# Designing a minibinder against bacterial 6-phosphogluconolactonase: a review of the edits

The target is 6-phosphogluconolactonase from Bacteria, an enzyme of the pentose phosphate pathway. Every structure and every binding outcome described here was computed; nothing was measured in a laboratory.

Target sequence: MKLEIYIFSDSQQLPDTLSRDFRRSLEVQANAGGSVFVALSGGSTPRIFFERLAVPPYREEIPWKTVHFFWGDERCVPPDDRESNFKMANDAFLSHVAIPDNNIHRVMGENPPQSEVKRYENEIRNHVPLGTRGLPQFDWIFLGMGNDGHTASLFPGAITLLEKEALCVIAEHPTSGQKRISLTLPVINNAKRISFLVTGAEKATIVREILKKSPSSLNYPAAKVKPFNGVLEWYLDTSAAKGL

Starting design, a 71-residue minibinder: RVYILNLSIKYNEDDDEEYEVDLEIIIEGDGDEAKEIFAQIKEGYEEFAKYDDDIEEIEFRPREYDDDDDF

A model of the two together, with the target as the first chain:
């Protein structure tokens, strides 16, 4: 397995480096005549990256017509709710760049979860090309990590971690009971490229436990993210990397 | 300034199967903080290799680059 860990001592270098690589990757695919399929996450670290994409030079230089955005997870709330991952991304960059509306494939958190999980599965099947496992294959999935080691909306000990066939599941936040729609581990692990965006000192212990394979990491959903045939990346600040 | 630590880590699994992780750690930054973090991470992986029962082999290839290199 190929694992890359990027550690940035300057808070601006993480979004700058990631934005540069994102532009380059999309340019390569656009020049080959292809589309790029990307799954986004919520959280404060992705927000900083999204904000960087919304300004020069990236706003003008990225071939927005060739990229399709999906979400790794979404809260079952309206798209204008402060809890919506779509709202965050839309405010940060999607409404500020020349991306076609049809290329934005949000989870419709306002829909009943049982209907929406099936609708979003079909949205993925209809747009994202199949990989070698007969599963849809994203070109790039961005993931966060919670203080409990969850990623997307796949929580420690949840039966949703055992899903082998469905593309999406209905998840439930372990303390609030909030319903969410999440990609499954098979879909996440089928991606060509998976990047964890994790900052802050409160993450340092879990990052160390995962990356050094401590026995405690067996309970963390983020530790189960192991691409079948892709690249796994961690983007960290120095605070999150402190225990390595 | 860019500091790079390449590691090749071989693990033993419970069924006597061995697998290998090619790990690249890239630290970007100027000044003492980036240098200190690089030294700490290198030392931390040296200690990890010494005491972890699941690690069969670890190899280190530290490198340093200026910002003007092909980073």
């Amino acid at each position: 397995m190929k694992l890359e860990i990027y550690i940035f001592s300057d808070s601006q270098q993480l979004p700058d480096t990631l934005s540069r690589d994102f532009r380059r990757s999309l340019e390569v695919q656009a020049n080959a005549g292809g589309s790029v399929f990307v799954a986004l996450s919520g959280g404060s670290t992705p927000r900083i990256f999204f904000e960087r994409l919304a300004v020069p030079p990236y706003r003008e230089e990225i071939p927005w017509k060739t990229v399709h955005f999906f979400w790794g997870d979404e809260r079952c709330v309206p798209p204008d709710d402060r809890e919506s991952n779509f709202k965050m991304a839309n405010d940060a960059f999607l409404s500020h760049v020349a991306i076609p509306d049809n290329n934005i494939h949000r989870v419709m958190g306002e829909n009943p979860p049982q209907s929406e999980v099936k609708r979003y599965e079909n949205e993925i099947r209809n747009h994202v090309p199949l990989g070698t496992r007969g599963l849809p294959q994203f070109d790039w999935i961005f993931l966060g990590m919670g203080n409990d080691g969850h990623t997307a909306s796949l929580f420690p000990g949840a039966i949703t971690l055992l899903e082998k066939e469905a593309l999406c599941v209905i998840a439930e936040h372990p303390t609030s009971g909030q319903k969410r729609i999440s990609l499954t581990l098979p879909v996440i692990n089928n991606a060509k490229r998976i990047s964890f965006l994790v900052t802050g000192a409160e993450k340092a212990t879990i990052v160390r436990e995962i990356l050094k394979k401590s026995p405690s990491s067996l309970n963390y959903p983020a530790a189960k993210v192991k691409p079948f045939n892709g690249v796994l990346e961690w983007y960290l600040d120095t605070s999150a990397a402190k225990g390595l | 300034r860019v500091y790079i630590l390449n590691l090749s880590i071989k693990y033993n699994e419970d069924d006597d199967e061995e697998y290998e992780v090619d790990l690249e750690i890239i630290i970007e930054g100027d000044g003492d903080e980036a240098k200190e973090i690089f030294a700490q991470i290198k030392e931390g992986y040296e200690e990890f290799a010494k005491y972890d029962d699941d690690i069969e082999e670890i190899e280190f290839r530290p490198r340093e680059y200026d910002d003007d290199d092909d980073f």

## The starting design and how it sits

The binder's second strand lies along the target strand running from Leu3 to Phe8, and the two pair through their backbones. Binder residues Glu20, Asp22, Glu24, Ile26 and Glu28 make those backbone hydrogen bonds, while Val21, Leu23, Ile25 and Ile27 add nonpolar contacts with target residues between Met1 and Ile7. The binder's first helix covers a second area: Ile37 meets the target's Thr238, Ile41 meets Leu244, and Tyr45 and Phe48 rest on Lys212. Binder Glu33 hydrogen-bonds to Thr238, and Tyr11 and Tyr19 both reach Lys213. One blemish is visible: binder Glu24 sits close to the target's Glu4, a like charge.

## Val21→Glu + Glu24→Asp

This pair, both on strand 2, gave a better predicted binder than the starting design and became the template. Val21 had been in nonpolar contact with the target's Met1 and Leu3; Glu21 instead formed a salt bridge with Lys213. Asp24 kept the backbone pairing with Leu3 and Ile5, and still sat near Glu4. Contacts from binder Tyr11 and Tyr19 to Lys213 disappeared, while Glu28 gained a salt bridge with Arg20. The likeliest benefit is the opposite charge offered to Lys213, though the two edits were not separated.

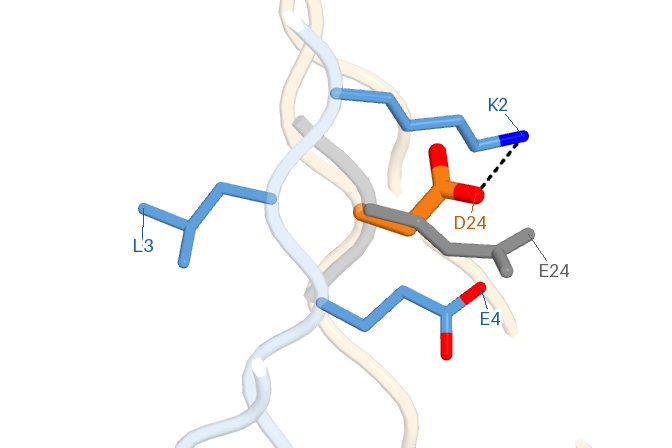
Glu24→Asp beside target residues Lys2, Leu3 and Glu4, with the old side chain in gray, the new one in orange and the target's residues in blue. These views use one predicted model apiece and draw its polar contacts as dashes; the text goes by what most predictions agree on, which may be fewer bonds.

## Leu23→Trp + Tyr45→Glu + Phe48→Leu

The round combined one strand edit with two on the helix, and the result was a poorer predicted binder, so the template stayed. The contacts alone would not suggest this. Trp23 touched the target's Leu3, Ile5 and Leu211, where Leu23 had met only Leu3. Glu45 added a salt bridge to Lys212, and Leu48 still rested on that lysine. One possible cost is the loss of two aromatic side chains over Lys212, but the round cannot say which edit did the harm.

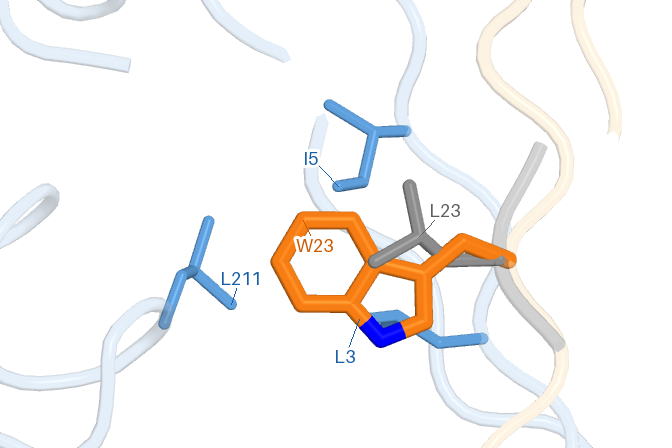
Leu23→Trp, shown with target residues Leu3, Ile5 and Leu211.

## Leu23→Phe + Glu28→Leu

Together these strand 2 edits were predicted to be beneficial, and both were carried into the template. Phe23 reached the target's Ile5 as well as Leu3. At position 28, Glu had hydrogen-bonded to Thr17 and formed a salt bridge with Arg20; Leu gave up both, settled against Phe8, and made a hydrogen bond to Gln13 through its own backbone. A plausible reading is that nonpolar side chains suit these nonpolar neighbors, even at the price of a salt bridge.

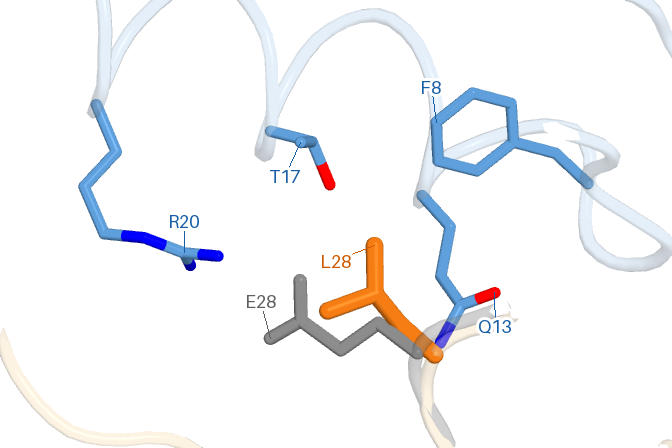
Glu28→Leu, shown with target residues Phe8, Gln13, Thr17 and Arg20.

## Ile41→Leu + Phe71→Arg

Changing the helix and the last residue of the chain at once was predicted to be strongly deleterious, and neither edit was kept. Leu41 actually made firmer contact with the target's Ile7 and Leu244 than Ile41 had. Phe71 had made a backbone hydrogen bond to Arg24, whereas Arg71 had only slight contact with it. Placing a positive side chain near the target's positive Arg24 may have contributed, but the round does not isolate it.

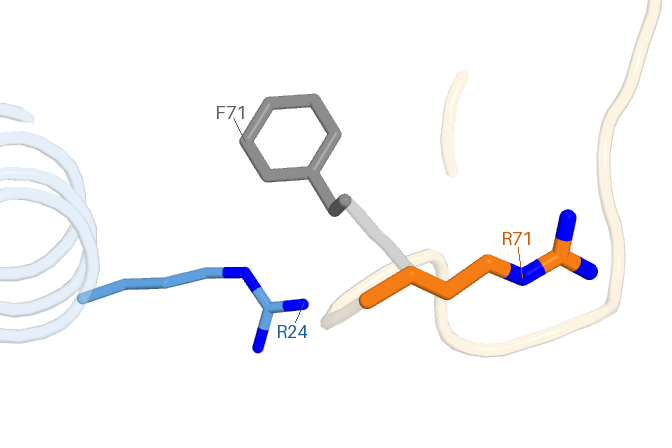
Phe71→Arg near target residue Arg24, with the old binder laid onto the new pose.

## Asp24→Ser + Glu47→Lys + Phe71→Arg

This variant was a far poorer predicted binder than the template, which stood unchanged. Ser24 kept the backbone pairing with the target's Leu3 and Ile5 and removed the like charge near Glu4, so that position offers no obvious fault. Residue 47 had no steady target contact before or after. Phe71's backbone bond to Arg24 was lost, as was Leu28's to Gln13. Those losses fit the outcome but do not prove its cause.

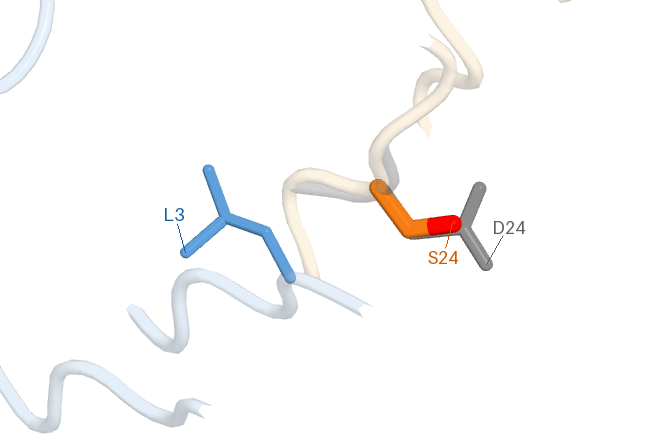
Asp24→Ser, shown with target residue Leu3.

## Ile25→Leu + Leu28→Phe + Ile41→Gln

With these three edits the predicted binding became far poorer, and the template was retained. In the template, Ile25 nestled against the target's Ile5 and Ile7, Leu28 sat on Phe8, and Ile41 lightly touched Ile7 and Leu244. For the variant, the model could not place the binder with confidence, so there are no new contacts to interpret. Which edit was responsible remains open.

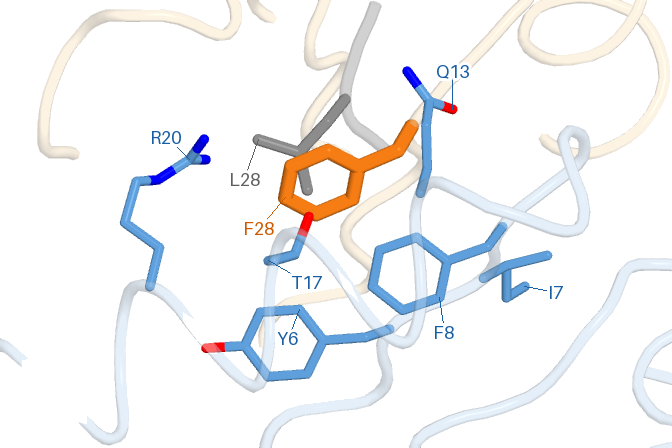
Leu28→Phe, shown with target residues Tyr6, Ile7, Phe8, Gln13, Thr17 and Arg20.

## Ala49→Leu + Phe71→Arg

Here, too, a helix edit came with a change at the chain's end, and the pair was predicted to be strongly deleterious; the template did not change. Neither Ala49 nor Leu49 held a steady target contact. Arg71 lost the backbone bond to the target's Arg24 and only grazed Asp21 and Arg24. Elsewhere, Leu28 gained backbone pairing with Ile7 and Ser9, while Glu33 lost its hydrogen bond to Ser9. The like charge near Arg24 is again a reasonable suspect.

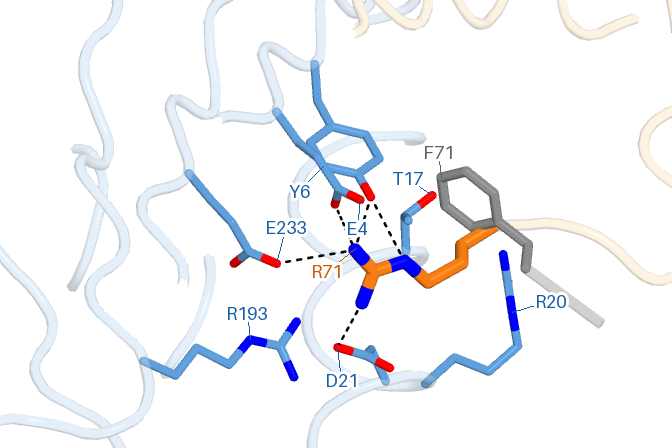
Phe71→Arg, shown with target residues Glu4, Tyr6, Thr17, Arg20, Asp21, Arg24's neighbor Arg193, and Glu233, with the old binder laid onto the new pose.

## Glu33→Asp + Ile41→Leu

Both edits lie on helix 1, and together they made a much poorer predicted binder, leaving the template in place. Glu33 had hydrogen-bonded to the target's Ser9; the shorter Asp33 only grazed it, which may be part of the cost. Leu41 again pressed more fully on Ile7 and Leu244. Since Leu28 also gained backbone pairing with Ile7 and Ser9, the contacts do not account for so large a drop.

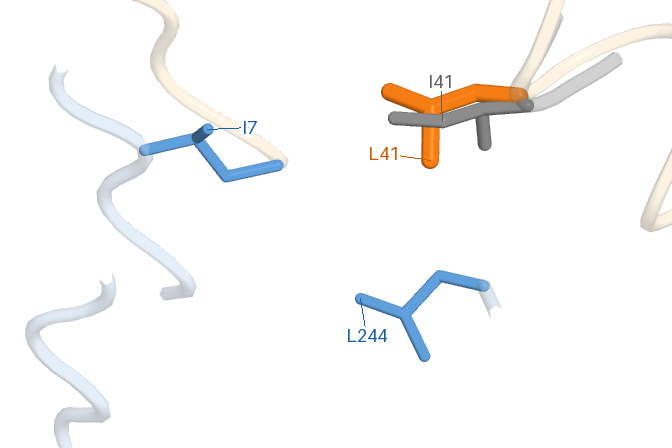
Ile41→Leu, shown with target residues Ile7 and Leu244.

## Glu21→Val + Ile25→Glu + Glu33→Leu

Two strand edits and one on the helix yielded a far poorer predicted binder, and the template carried on as it was. The template's Glu21 held Lys213 by a salt bridge, Ile25 sat against Ile5 and Ile7, and Glu33 bonded to Ser9. The variant had no reliably predicted placement. A charged side chain at 25, facing two target isoleucines, is a likely contributor, although the other edits changed too.

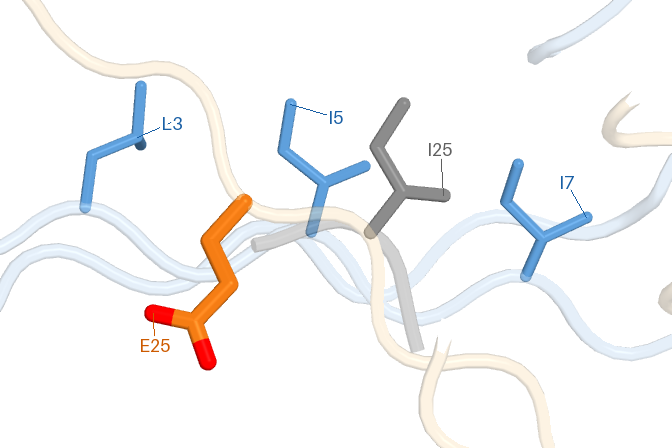
Ile25→Glu near target residues Leu3, Ile5 and Ile7, with the variant laid onto the earlier design's pose.

## Glu33→Leu + Asp69→Asn

This combination was predicted to be neutral, and the template was kept. Leu33 no longer hydrogen-bonded to the target's Ser9 and made only passing contact with it. Asp69 had brushed Arg24; Asn69 brushed Arg20 instead. Leu28 also lost its contact with Phe8. That so little changed suggests that the bond from Glu33 is not essential in this setting.

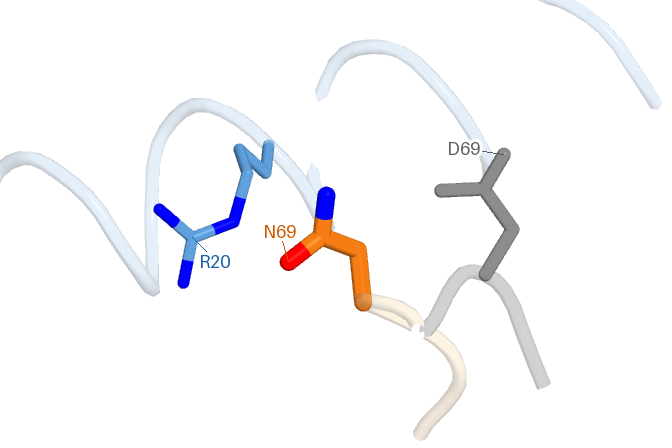
Asp69→Asn near target residue Arg20, with the old binder laid onto the new pose.

## Leu28→Pro + Asp69→Ser

Predicted binding was essentially unchanged by this pair, so the template remained. Pro28 still sat against the target's Phe8 but lost the backbone hydrogen bond to Gln13, as expected of proline, whose backbone nitrogen carries no hydrogen in a chain. Ser69 gave up a faint contact with Arg24. Keeping a nonpolar side chain on Phe8 may have offset the lost bond.

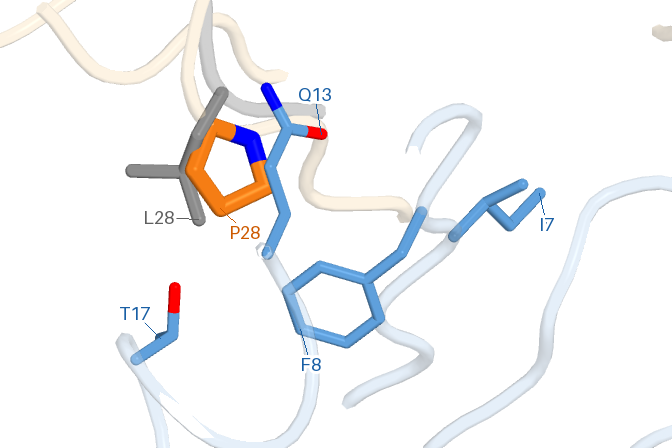
Leu28→Pro, shown with target residues Ile7, Phe8, Gln13 and Thr17.

## Phe23→Met + Phe48→Leu

On prediction, this variant was level with the template, which was not replaced. Met23 kept contact with the target's Leu3 and Ile5, and Leu48 stayed on Lys212. Both edits exchange an aromatic side chain for a flexible nonpolar one, and preserved nonpolar contact probably explains the small effect.

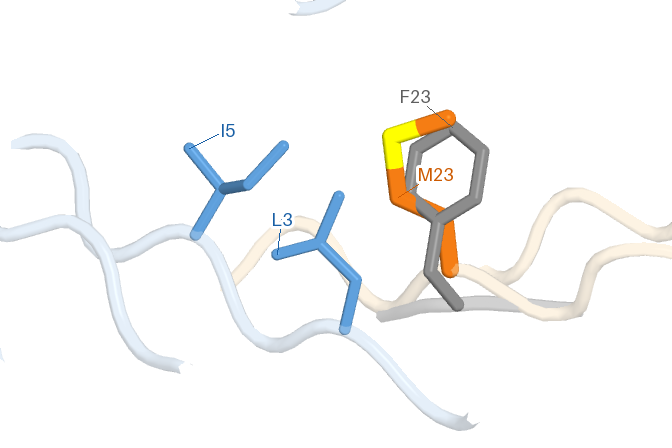
Phe23→Met, shown with target residues Leu3 and Ile5.

## Leu28→Tyr + Asp70→Glu

The two edits produced a poorer predicted binder, and neither was adopted. Yet contacts multiplied: Tyr28 touched the target's Tyr6, Phe8 and Thr17 and paired through its backbone with Ile7 and Ser9, while Glu70 formed a salt bridge with Arg24 that Asp70 had lacked. The contacts therefore do not explain the decline; a longer list of them is no guarantee of better predicted binding.

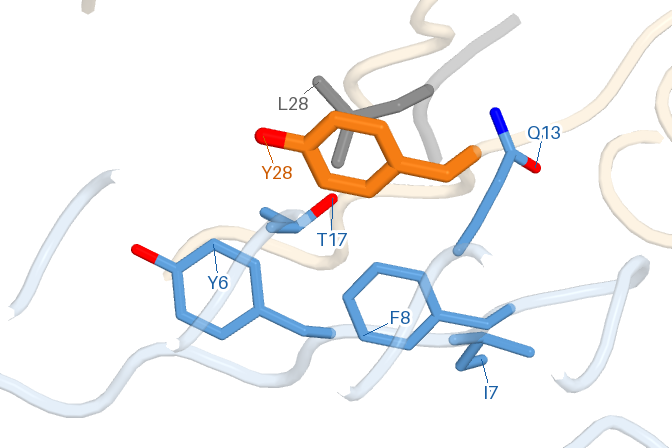
Leu28→Tyr, shown with target residues Tyr6, Ile7, Phe8, Gln13 and Thr17.

## Glu21→Tyr + Gln40→Tyr

Adding two tyrosines, one on the strand and one on the helix, was predicted to be strongly deleterious, and the template held. Tyr21 still lay against the target's Lys213 but could not replace Glu21's salt bridge, a plausible loss. Tyr40 gained contact with Lys242, including a hydrogen bond to its backbone. Glu33's bond to Ser9 vanished.

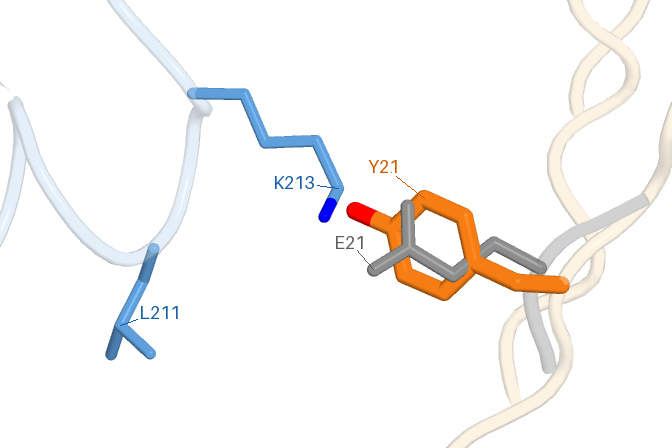
Glu21→Tyr, shown with target residues Leu211 and Lys213.

## Ile4→Val + Gly44→Ser + Asp70→Arg

This round gave a better predicted binder, and all three edits entered the template. Residue 4, on strand 1, had no steady target contact either way. Gly44 had barely met the target's helix-end region; Ser44 hydrogen-bonded to Lys212 and to the backbone of Leu244. Arg70 formed a salt bridge with Asp21 despite sitting near the like-charged Arg20, and Phe71 gained contact with Asp21 and Arg24. The new polar and charged contacts probably helped, but their shares are unknown.

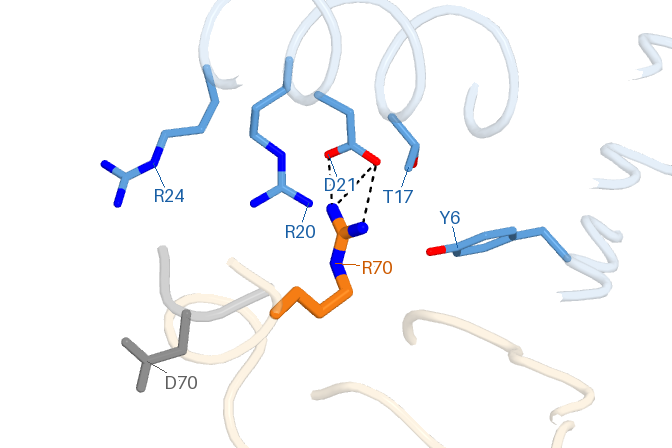
Asp70→Arg, shown with target residues Tyr6, Thr17, Arg20, Asp21 and Arg24.

## The final design

The template from that last round is the best design overall, and a far better predicted binder than the starting design. Its interface is predicted with confidence.

Final design: RVYVLNLSIKYNEDDDEEYEEDFDIIILGDGDEAKEIFAQIKESYEEFAKYDDDIEEIEFRPREYDDDDRF

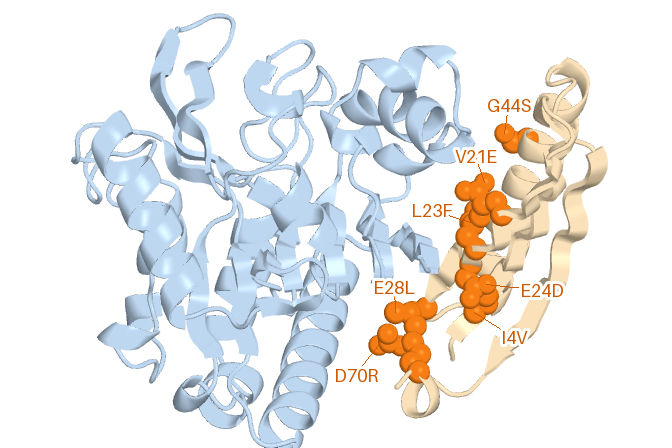
The whole final complex, with the target in pale blue, the binder in pale orange, and side chains that differ from the starting design as orange spheres.

## What this target wants from a binder

The predictions favor a strand paired with target residues Leu3 to Phe8, backed by a helix over Lys212 and Leu244. On the strand, position 21 calls for a negative side chain to meet Lys213: Glu arrived in an improved design, and both variants that removed it fared far worse, though always alongside other edits. Position 23 wants a nonpolar side chain against Leu3 and Ile5; Phe and Met both served, while Trp appeared only in a poorer combination. Position 25 is best left as Ile, since Leu and Glu each came in variants without a confident placement. At 28, a modest nonpolar side chain such as Leu suits Phe8, with Pro tolerated and the larger Phe and Tyr found only in poorer company. Asp24 keeps the strand pairing, and its one replacement, Ser, came in a much poorer combination.

On the helix, Ser44 and the aromatic Tyr45 and Phe48 serve the Lys212 area, though Leu48 was tolerated once. Ile41 is the safer choice, as every variant that changed it did far worse. Glu33 looks replaceable by Leu, but less clearly by Asp.

At the chain's end, Arg70 can pair with Asp21, and Phe71 should stay: Arg71 featured in three much poorer variants, never alone. Above all, avoid charge facing the target's isoleucines and positive charge placed against Arg24, and do not judge an edit by its number of contacts.